The target was a helix-turn-helix transcriptional regulator from Corynebacterium diphtheriae, possibly a single domain of the protein. Its site combined parts of helices and strands with loops, including the stretch at the C-terminal end of the chain. The binder was a nanobody (VHH) of 124 residues.

Target sequence: MEKGETTLAKITKNAPTVARALELKPQQSFEELLRTTGLSQGQLKFALDKLQAVGLVVREGGWGVHGTTYHWSAQT

Starting nanobody: QVQLQQSGGGLVQAGGSLRLSCAASGRTSNILITGWFRQAPGKEREFVGGIIVPADYTTYADSVRGRFTISRDDAKATVYLQMNSLKPEDTAVYYCATQTLAGRIGNPRLYRIWGQGTQVTVSS

Folding the sequences together gives this model.
């Protein structure tokens, strides 16, 4: 494992936790990510917003919150 | 519009090093991901490594991890691939490419703009 959790933590505190979840299951809804990360809604939203802003997470979706999923850009 | 001009490459002995450059011109502020791919004769193009530019986040294929390093010079809109401890198996044409709409970094189909290719030959 050569990806540094330290590098991700510079983006936001919880970025490594979100990255780990998305690396294991690359496409998840917000509700799925709440379960897989164990973060609060506020913690998760903040981390996803920061990761999306720098291009590490892509938000894709259909209509509303139910259709939205989050993807990991660095997935090889 | 974005254009990519590659430079570097050439012939090197096993164990040696080379640095490839990928200079972007045009609307370079739109570049979100720069990736490096390589293609050996008779093989499919494979992902080598890449950088997600706003995050300054790099990732690499397992076959090159620890030997290759990607860096960036923002002022020159140039991304470099530093290749160390080269092996004959690294012989290929190397391509840089960019995404302006971020997707999976290892998927060549998501890259719209490609450099012209640079031959790297590693002799035993």
């Amino acid at each position: 494992m050569e990806k540094g959790e330290t590098t991700l933590a510079k983006i936001t505190k919880n970025a490594p936790t979100v990255a780990r979840a998305l690396e294991l299951k690359p496409q998840q809804s917000f509700e799925e990510l709440l379960r897989t990360t164990g973060l609060s809604q506020g913690q998760l939203k903040f981390a996803l917003d920061k990761l999306q802003a720098v291009g590490l997470v892509v938000r894709e979706g259909g209509w509303g919150v139910h259709g939205t999923t989050y993807h990991w850009s660095a997935q090889t | 519009q974005v254009q990519l001009q590659q430079s570097g490459g050439g012939l090197v002995q096993a164990g040696g090093s080379l640095r490839l450059s990928c200079a972007a011109s045009g609307r370079t502020s739109n570049i979100l991901i720069t990736g490096w791919f390589r293609q050996a004769p008779g093989k499919e193009r494979e992902f080598v490594g890449g950088i997600i530019v706003p995050a300054d986040y790099t990732t690499y294929a397992d076959s090159v991890r620890g030997r290759f390093t990607i860096s960036r010079d923002d002022a020159k809109a140039t991304v470099y691939l530093q290749m160390n401890s080269l092996k004959p198996e690294d012989t290929a044409v190397y391509y840089c490419a960019t995404q302006t709409l971020a997707g999976r970094i290892g998927n060549p189909r998501l890259y719209r703009i490609w450099g012209q290719g640079t031959q790297v030959t590693v002799s035993s």

Residues were numbered sequentially along each chain, without an antibody numbering scheme. All structures and binding effects were computed, not measured, and may be mistaken.

In the starting complex, the nanobody's CDR2 residues I52, P54, A55 and Y57 lay over a largely nonpolar target surface formed by L8, V54, G55, L56, S73 and A74. I105 in CDR3 made a backbone-to-backbone hydrogen bond with target S73, while framework residues F47 and R65 touched target T76 and E2, respectively. Each variant was built on, and compared with, the best design up to that point, termed the reference.

With P54K/G106A, predicted binding came out stronger than for the starting design. In CDR2, the lysine kept the proline's contact with target V54. In CDR3, the alanine rested against target T76, where glycine had only grazed Q75 and T76. The binder's Y57 also gained target W72, and its T59 reached A74 and T76. The added methyl group or the altered backbone flexibility may have seated the loops better, but neither replacement could be credited separately. Both were carried into the new reference.

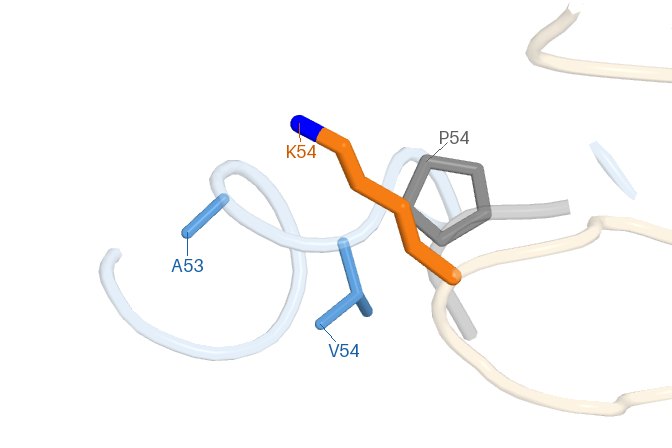
P54K beside target A53 and V54, with the old side chain in gray, the new one in orange and target residues in blue. Dashes in these pictures mark polar contacts in a single prediction; the text goes by what most predictions agree on, which may be fewer bonds.

Y57H was expected to weaken the complex greatly. In the reference, this CDR2 tyrosine spanned target G4, T7, L8, L56, W72 and A74, whereas the histidine variant could not be placed reliably on the target. The smaller, more polar ring probably covered this broad, mostly nonpolar patch poorly.

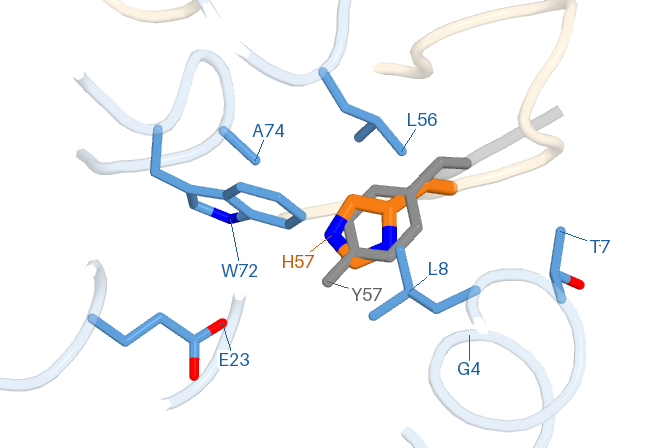
Y57H with target G4, T7, L8, E23, L56, W72 and A74.

Within CDR2, K54N/Y57F sharply decreased the predicted affinity. No dependable binding arrangement emerged to show what became of the lysine's contact with target V54 or the tyrosine's wider footprint. Phenylalanine retained the ring without its hydroxyl, and asparagine lacked lysine's long aliphatic stem, so either replacement, or both, could have been responsible.

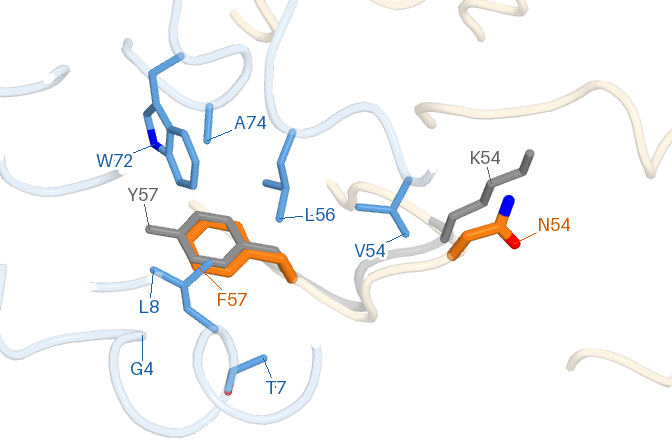
K54N/Y57F with target G4, T7, L8, V54, L56, W72 and A74.

With I52V, modelled binding was about equal to that of the reference, which was retained. One carbon shorter, valine still met target G55 and L56 but no longer reached S73 or A74. Elsewhere, the binder's Y57 lost target T7 and A106 lost T76, while Y57 gained a hydrogen bond to target E23. These changes may have offset one another.

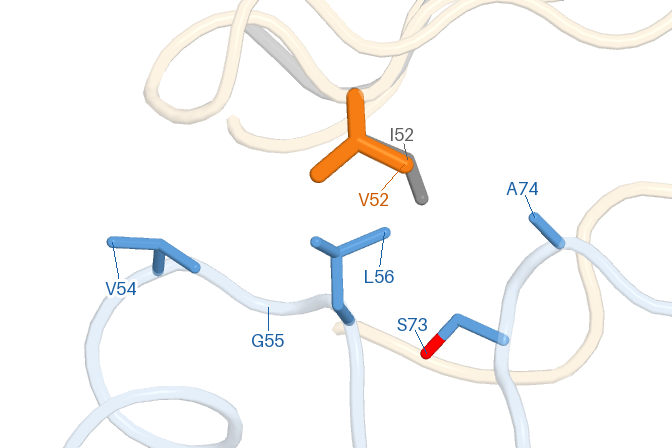
I52V with target V54, G55, L56, S73 and A74.

Y57S was expected to leave the complex far weaker, and its position on the target was uncertain. Serine offered a hydroxyl but none of the ring that had stretched across target L8, L56 and W72. Like the histidine result, this suggested a need for a large side chain with ample nonpolar surface.

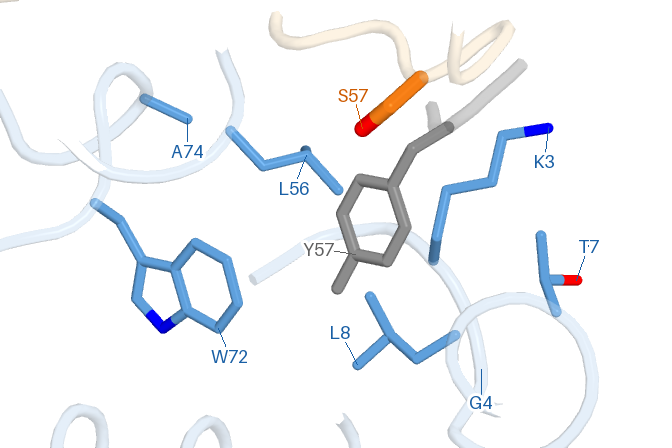
Y57S with target K3, G4, T7, L8, L56, W72 and A74.

The A55I replacement in CDR2 greatly reduced the computed affinity. Alanine's methyl group had sat against target V54 and L56, and with isoleucine no convincing complex was obtained. Although a hydrophobic residue suited these neighbours chemically, the space may have been too tight for a larger, branched one.

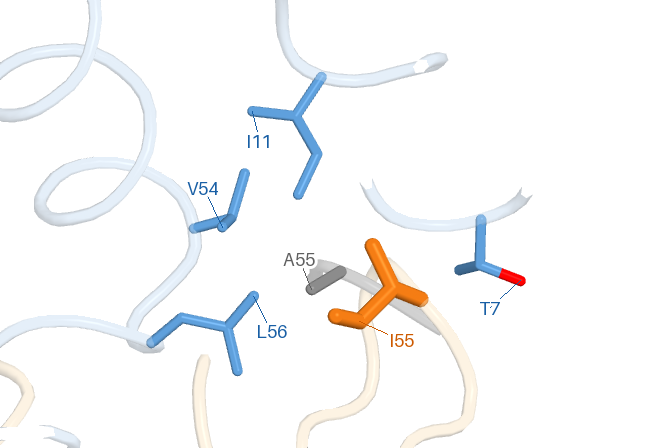
A55I with target T7, I11, V54 and L56.

With A55Y, predicted binding fell far below that of the reference. The variant could not be docked with any certainty, so its contacts were unknown. A bulky ring in place of the methyl group beside target V54 and L56 would plausibly have kept CDR2 from settling against the surface.

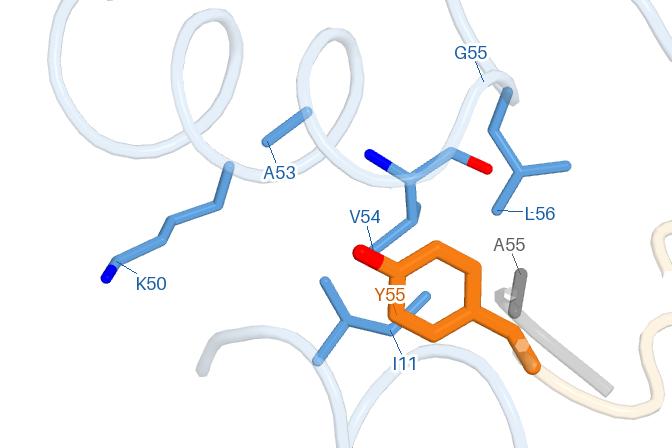
A55Y, laid onto the earlier design's pose, with target I11, K50, A53, V54, G55 and L56.

I52K/A55M was expected to destabilize the complex severely, and it too lacked a reliable placement. Lysine introduced a charge where isoleucine had lain against target G55, L56, S73 and A74, while methionine lengthened the side chain facing V54 and L56. Both a buried charge and crowding were possible causes, and the pairing left them unresolved.

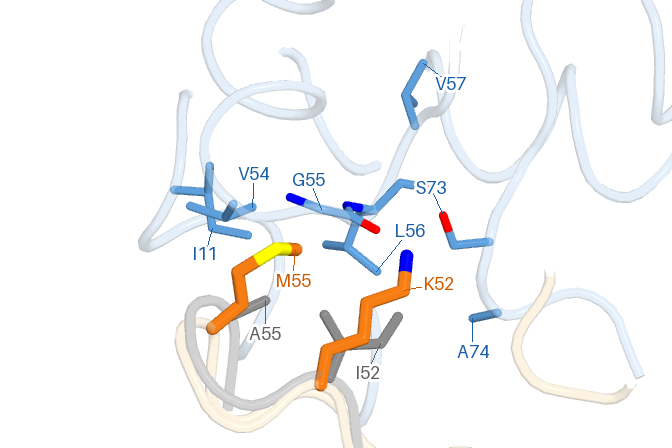
I52K/A55M, laid onto the earlier design's pose, with target I11, V54, G55, L56, V57, S73 and A74.

In CDR3, A106R lowered the predicted affinity by a wide margin. Arginine preserved alanine's contact with target T76 and added a hydrogen bond to the backbone of A74. However, the binder's F47 lost target T76, and its I52 lost S73 and A74. The long side chain appeared to displace the target's C-terminal tail, at a cost that the new bond did not repay.

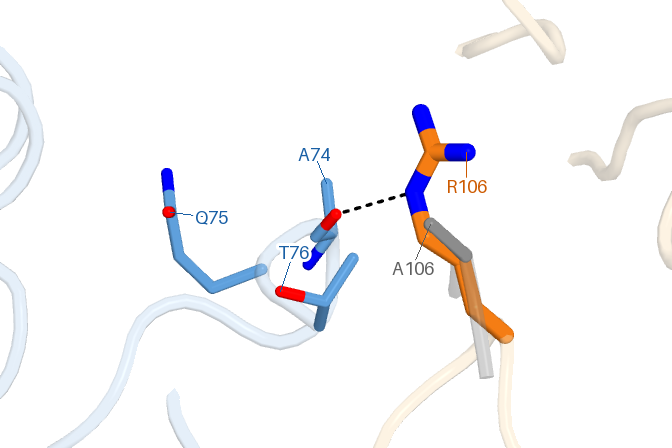
A106R with target A74, Q75 and T76.

With G103N, computed binding came out stronger than for the reference. This CDR3 glycine had only brushed target V58 and S73, whereas asparagine lay against V58. The side chain may have added useful surface, or replacing glycine may have restrained the loop. The variant became the reference, now carrying P54K/G103N/G106A.

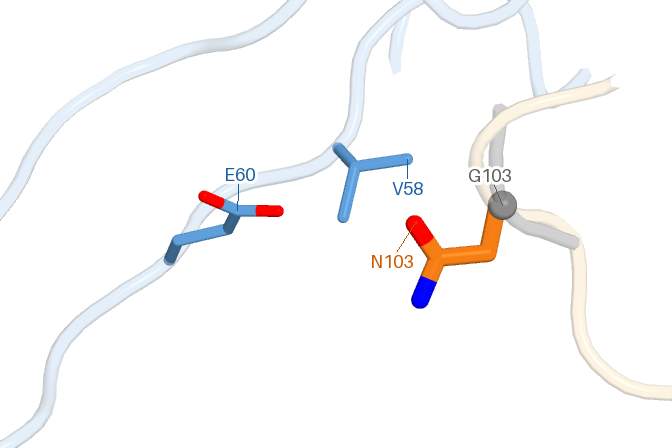
G103N with target V58 and E60.

R104T was expected to weaken the complex. The CDR3 arginine had formed a salt bridge with target E60 and had both leaned on and hydrogen-bonded to H71. Short, uncharged threonine kept none of these interactions and made only glancing contact with target S73 and Q75. The binder's T59 also lost target T76. Any of these losses, or threonine's branching close to the backbone, could have contributed.

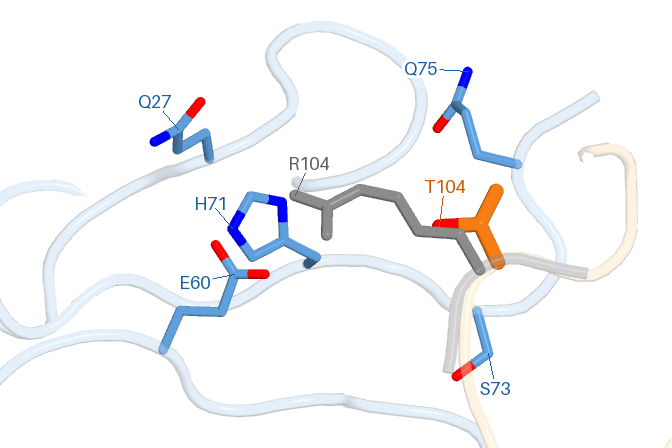
R104T with target Q27, E60, H71, S73 and Q75.

The N103S replacement left the predicted affinity essentially unaltered, and asparagine was kept. Serine gave up the close contact with target V58 and merely skimmed V58 and S73, much as glycine had. That contact therefore did not explain the earlier gain well; a less flexible backbone than glycine's was an interpretation that fitted both residues.

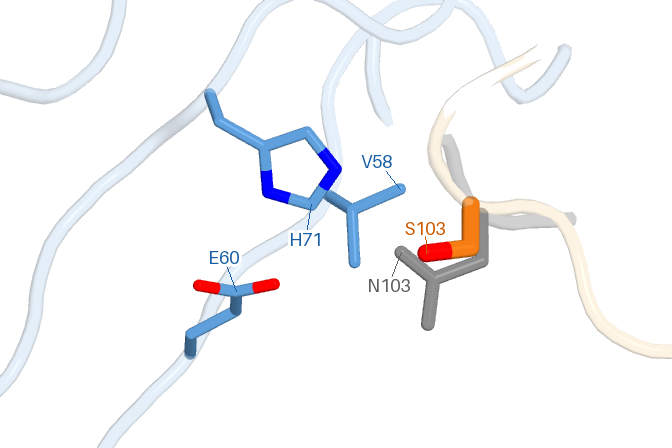
N103S with target V58, E60 and H71.

With T59Y, modelled binding was weaker than for the reference. The CDR2 threonine had touched target A74 and T76, and tyrosine added Q75 to these. Yet the binder's F47 again parted from target T76, and I52 from S73 and A74. The same pattern had accompanied A106R, suggesting that large side chains beside the tail shifted it out of position.

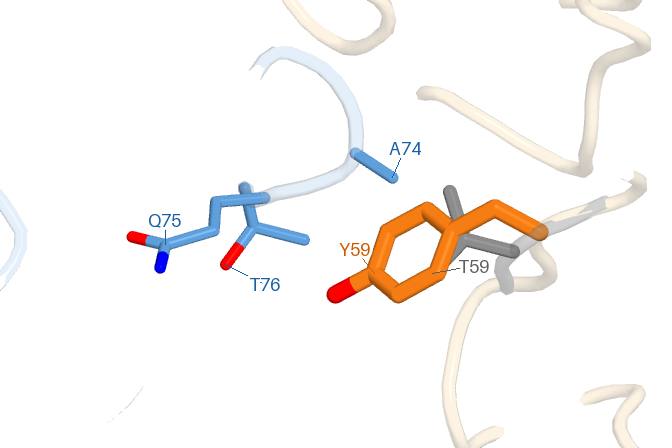
T59Y with target A74, Q75 and T76.

A55I/A106V was expected to weaken the complex substantially. Isoleucine reached target T7 and I11 and retained L56, but lost alanine's contact with V54; valine stayed against T76. The binder's I52 separated from target G55 and S73, and F47 from T76, consistent with CDR2 being pushed aside. Since A55I alone had already produced a large predicted loss, the effect of A106V remained unclear.

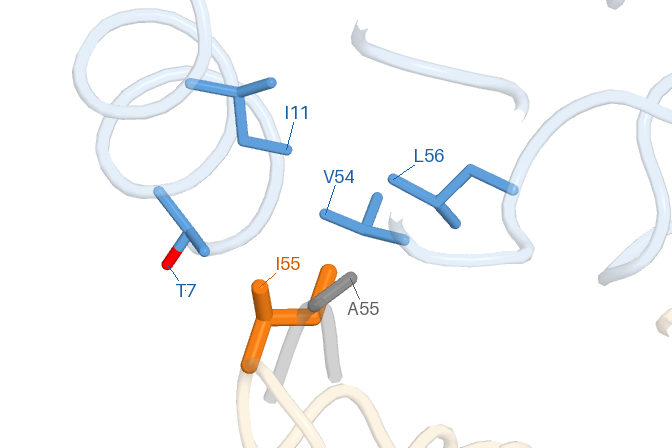
A55I with target T7, I11, V54 and L56.

Within the nanobody, A55L caused a steep drop in computed affinity, with no trustworthy model of the bound state. Leucine branches farther from the backbone than isoleucine, yet it seemed no better accommodated in alanine's place beside target V54 and L56. Size, more than any particular shape, was the likely limitation.

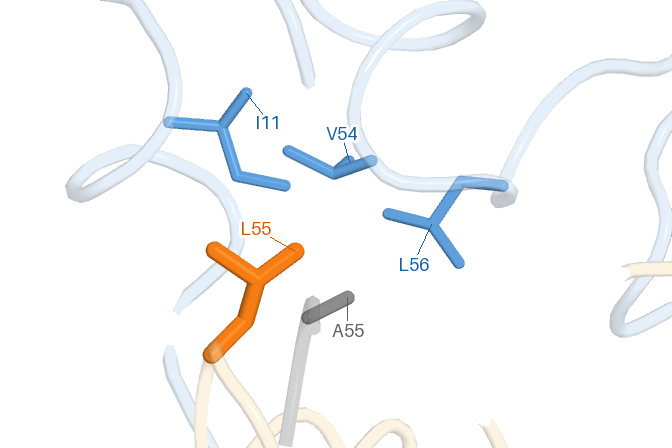
A55L with target I11, V54 and L56.

With I52H, predicted binding was stronger than for the reference. Histidine maintained isoleucine's contacts with target G55, L56, S73 and A74, and added hydrogen bonds to S73 and the backbone of G55. The binder's N103 also gained a backbone hydrogen bond to target S73. In exchange, T59 and A106 lost target T76, and R104 lost its hydrogen bond to H71. The imidazole ring apparently filled the space while satisfying polar groups that isoleucine could not. I52H joined the three earlier replacements in the reference.

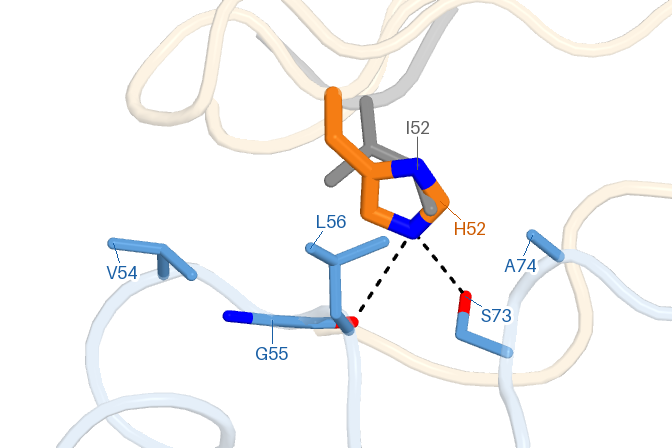
I52H with target V54, G55, L56, S73 and A74.

K54R was expected to leave the strength of the complex much as it was, and lysine remained. Arginine lay against target V54 just as lysine had. Both are long and positively charged, and neither formed a salt bridge, so their aliphatic stems probably served equally well.

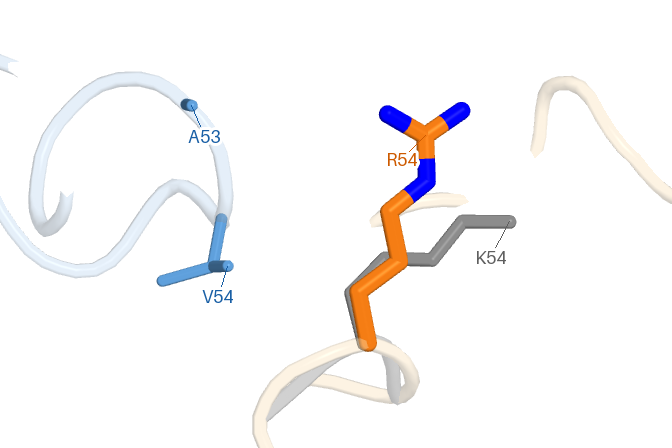
K54R with target A53 and V54.

The Y57L replacement strongly decreased the modelled affinity. Leucine held on to target L56 but lost the tyrosine's contacts with G4, T7, L8, W72 and A74, and the binder's T59 lost A74 as well. Hydrophobicity alone was evidently insufficient, presumably because leucine lacked the reach and flat face of tyrosine.

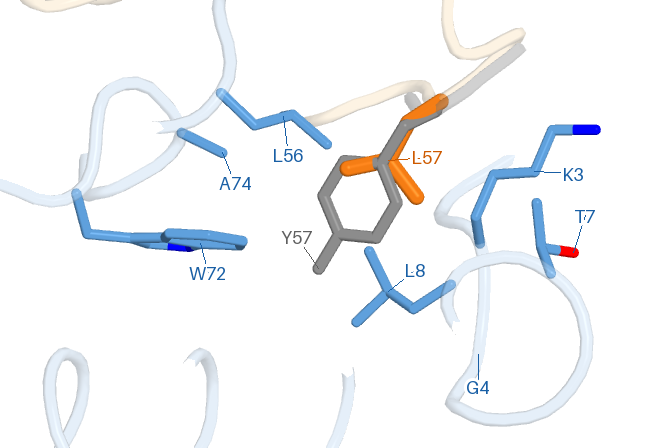
Y57L with target K3, G4, T7, L8, L56, W72 and A74.

With R104S, predicted binding came out about level with the reference, and arginine was retained. Serine gave up the salt bridge to target E60 and close contact with H71, only grazing H71 and S73. The contacts did not explain why this was tolerated when R104T was not. Serine is unbranched, and the reference now contained H52 and had already lost the R104 hydrogen bond to target H71; either difference might have mattered.

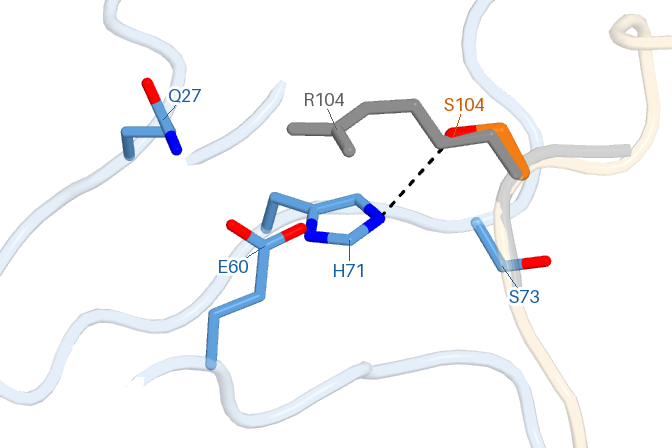
R104S with target Q27, E60, H71 and S73.

The best design overall carried I52H/P54K/G103N/G106A. It was predicted to bind far more strongly than the starting nanobody, and its interface was modelled with confidence.

Final nanobody: QVQLQQSGGGLVQAGGSLRLSCAASGRTSNILITGWFRQAPGKEREFVGGIHVKADYTTYADSVRGRFTISRDDAKATVYLQMNSLKPEDTAVYYCATQTLANRIANPRLYRIWGQGTQVTVSS

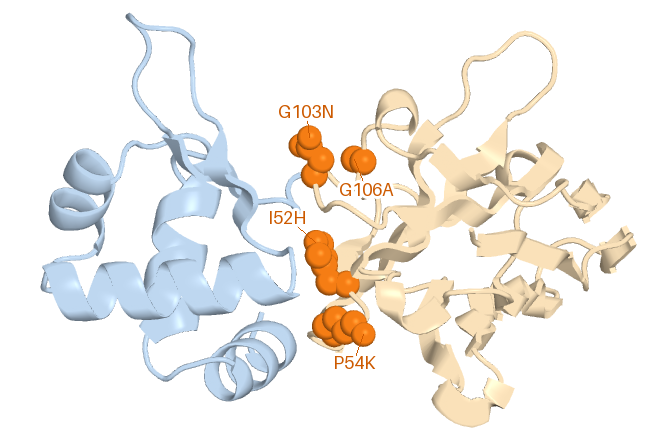
The whole final complex, with the target in pale blue, the nanobody in pale orange and the side chains that differ from the start as orange spheres.

Taken together, the predictions favored a closely fitted CDR2 over the target's nonpolar patch. Binder position 57 called for tyrosine, spanning target G4, T7, L8, L56, W72 and A74. Histidine, serine and leucine were strongly disfavored there, and phenylalanine was tested only alongside another replacement. Position 55 called for a small side chain, alanine, against target V54 and L56, as every larger residue tried came with a large predicted loss. At position 52, histidine was preferred, combining close packing with hydrogen bonds to target G55 and S73, while lysine and arginine served alike at position 54.

In CDR3, the favored design held target S73 through backbone hydrogen bonds from N103 and I105, with N103 also bonding to H71. A small polar residue suited position 103, where asparagine and serine performed similarly. R104 paired with target E60, but this salt bridge appeared dispensable in the final design, although threonine had been unfavorable there earlier. Beside the target's tail, the predictions favored compact residues, threonine at 59 and alanine at 106, and argued against bulky replacements that made contacts of their own while disturbing those of their neighbours.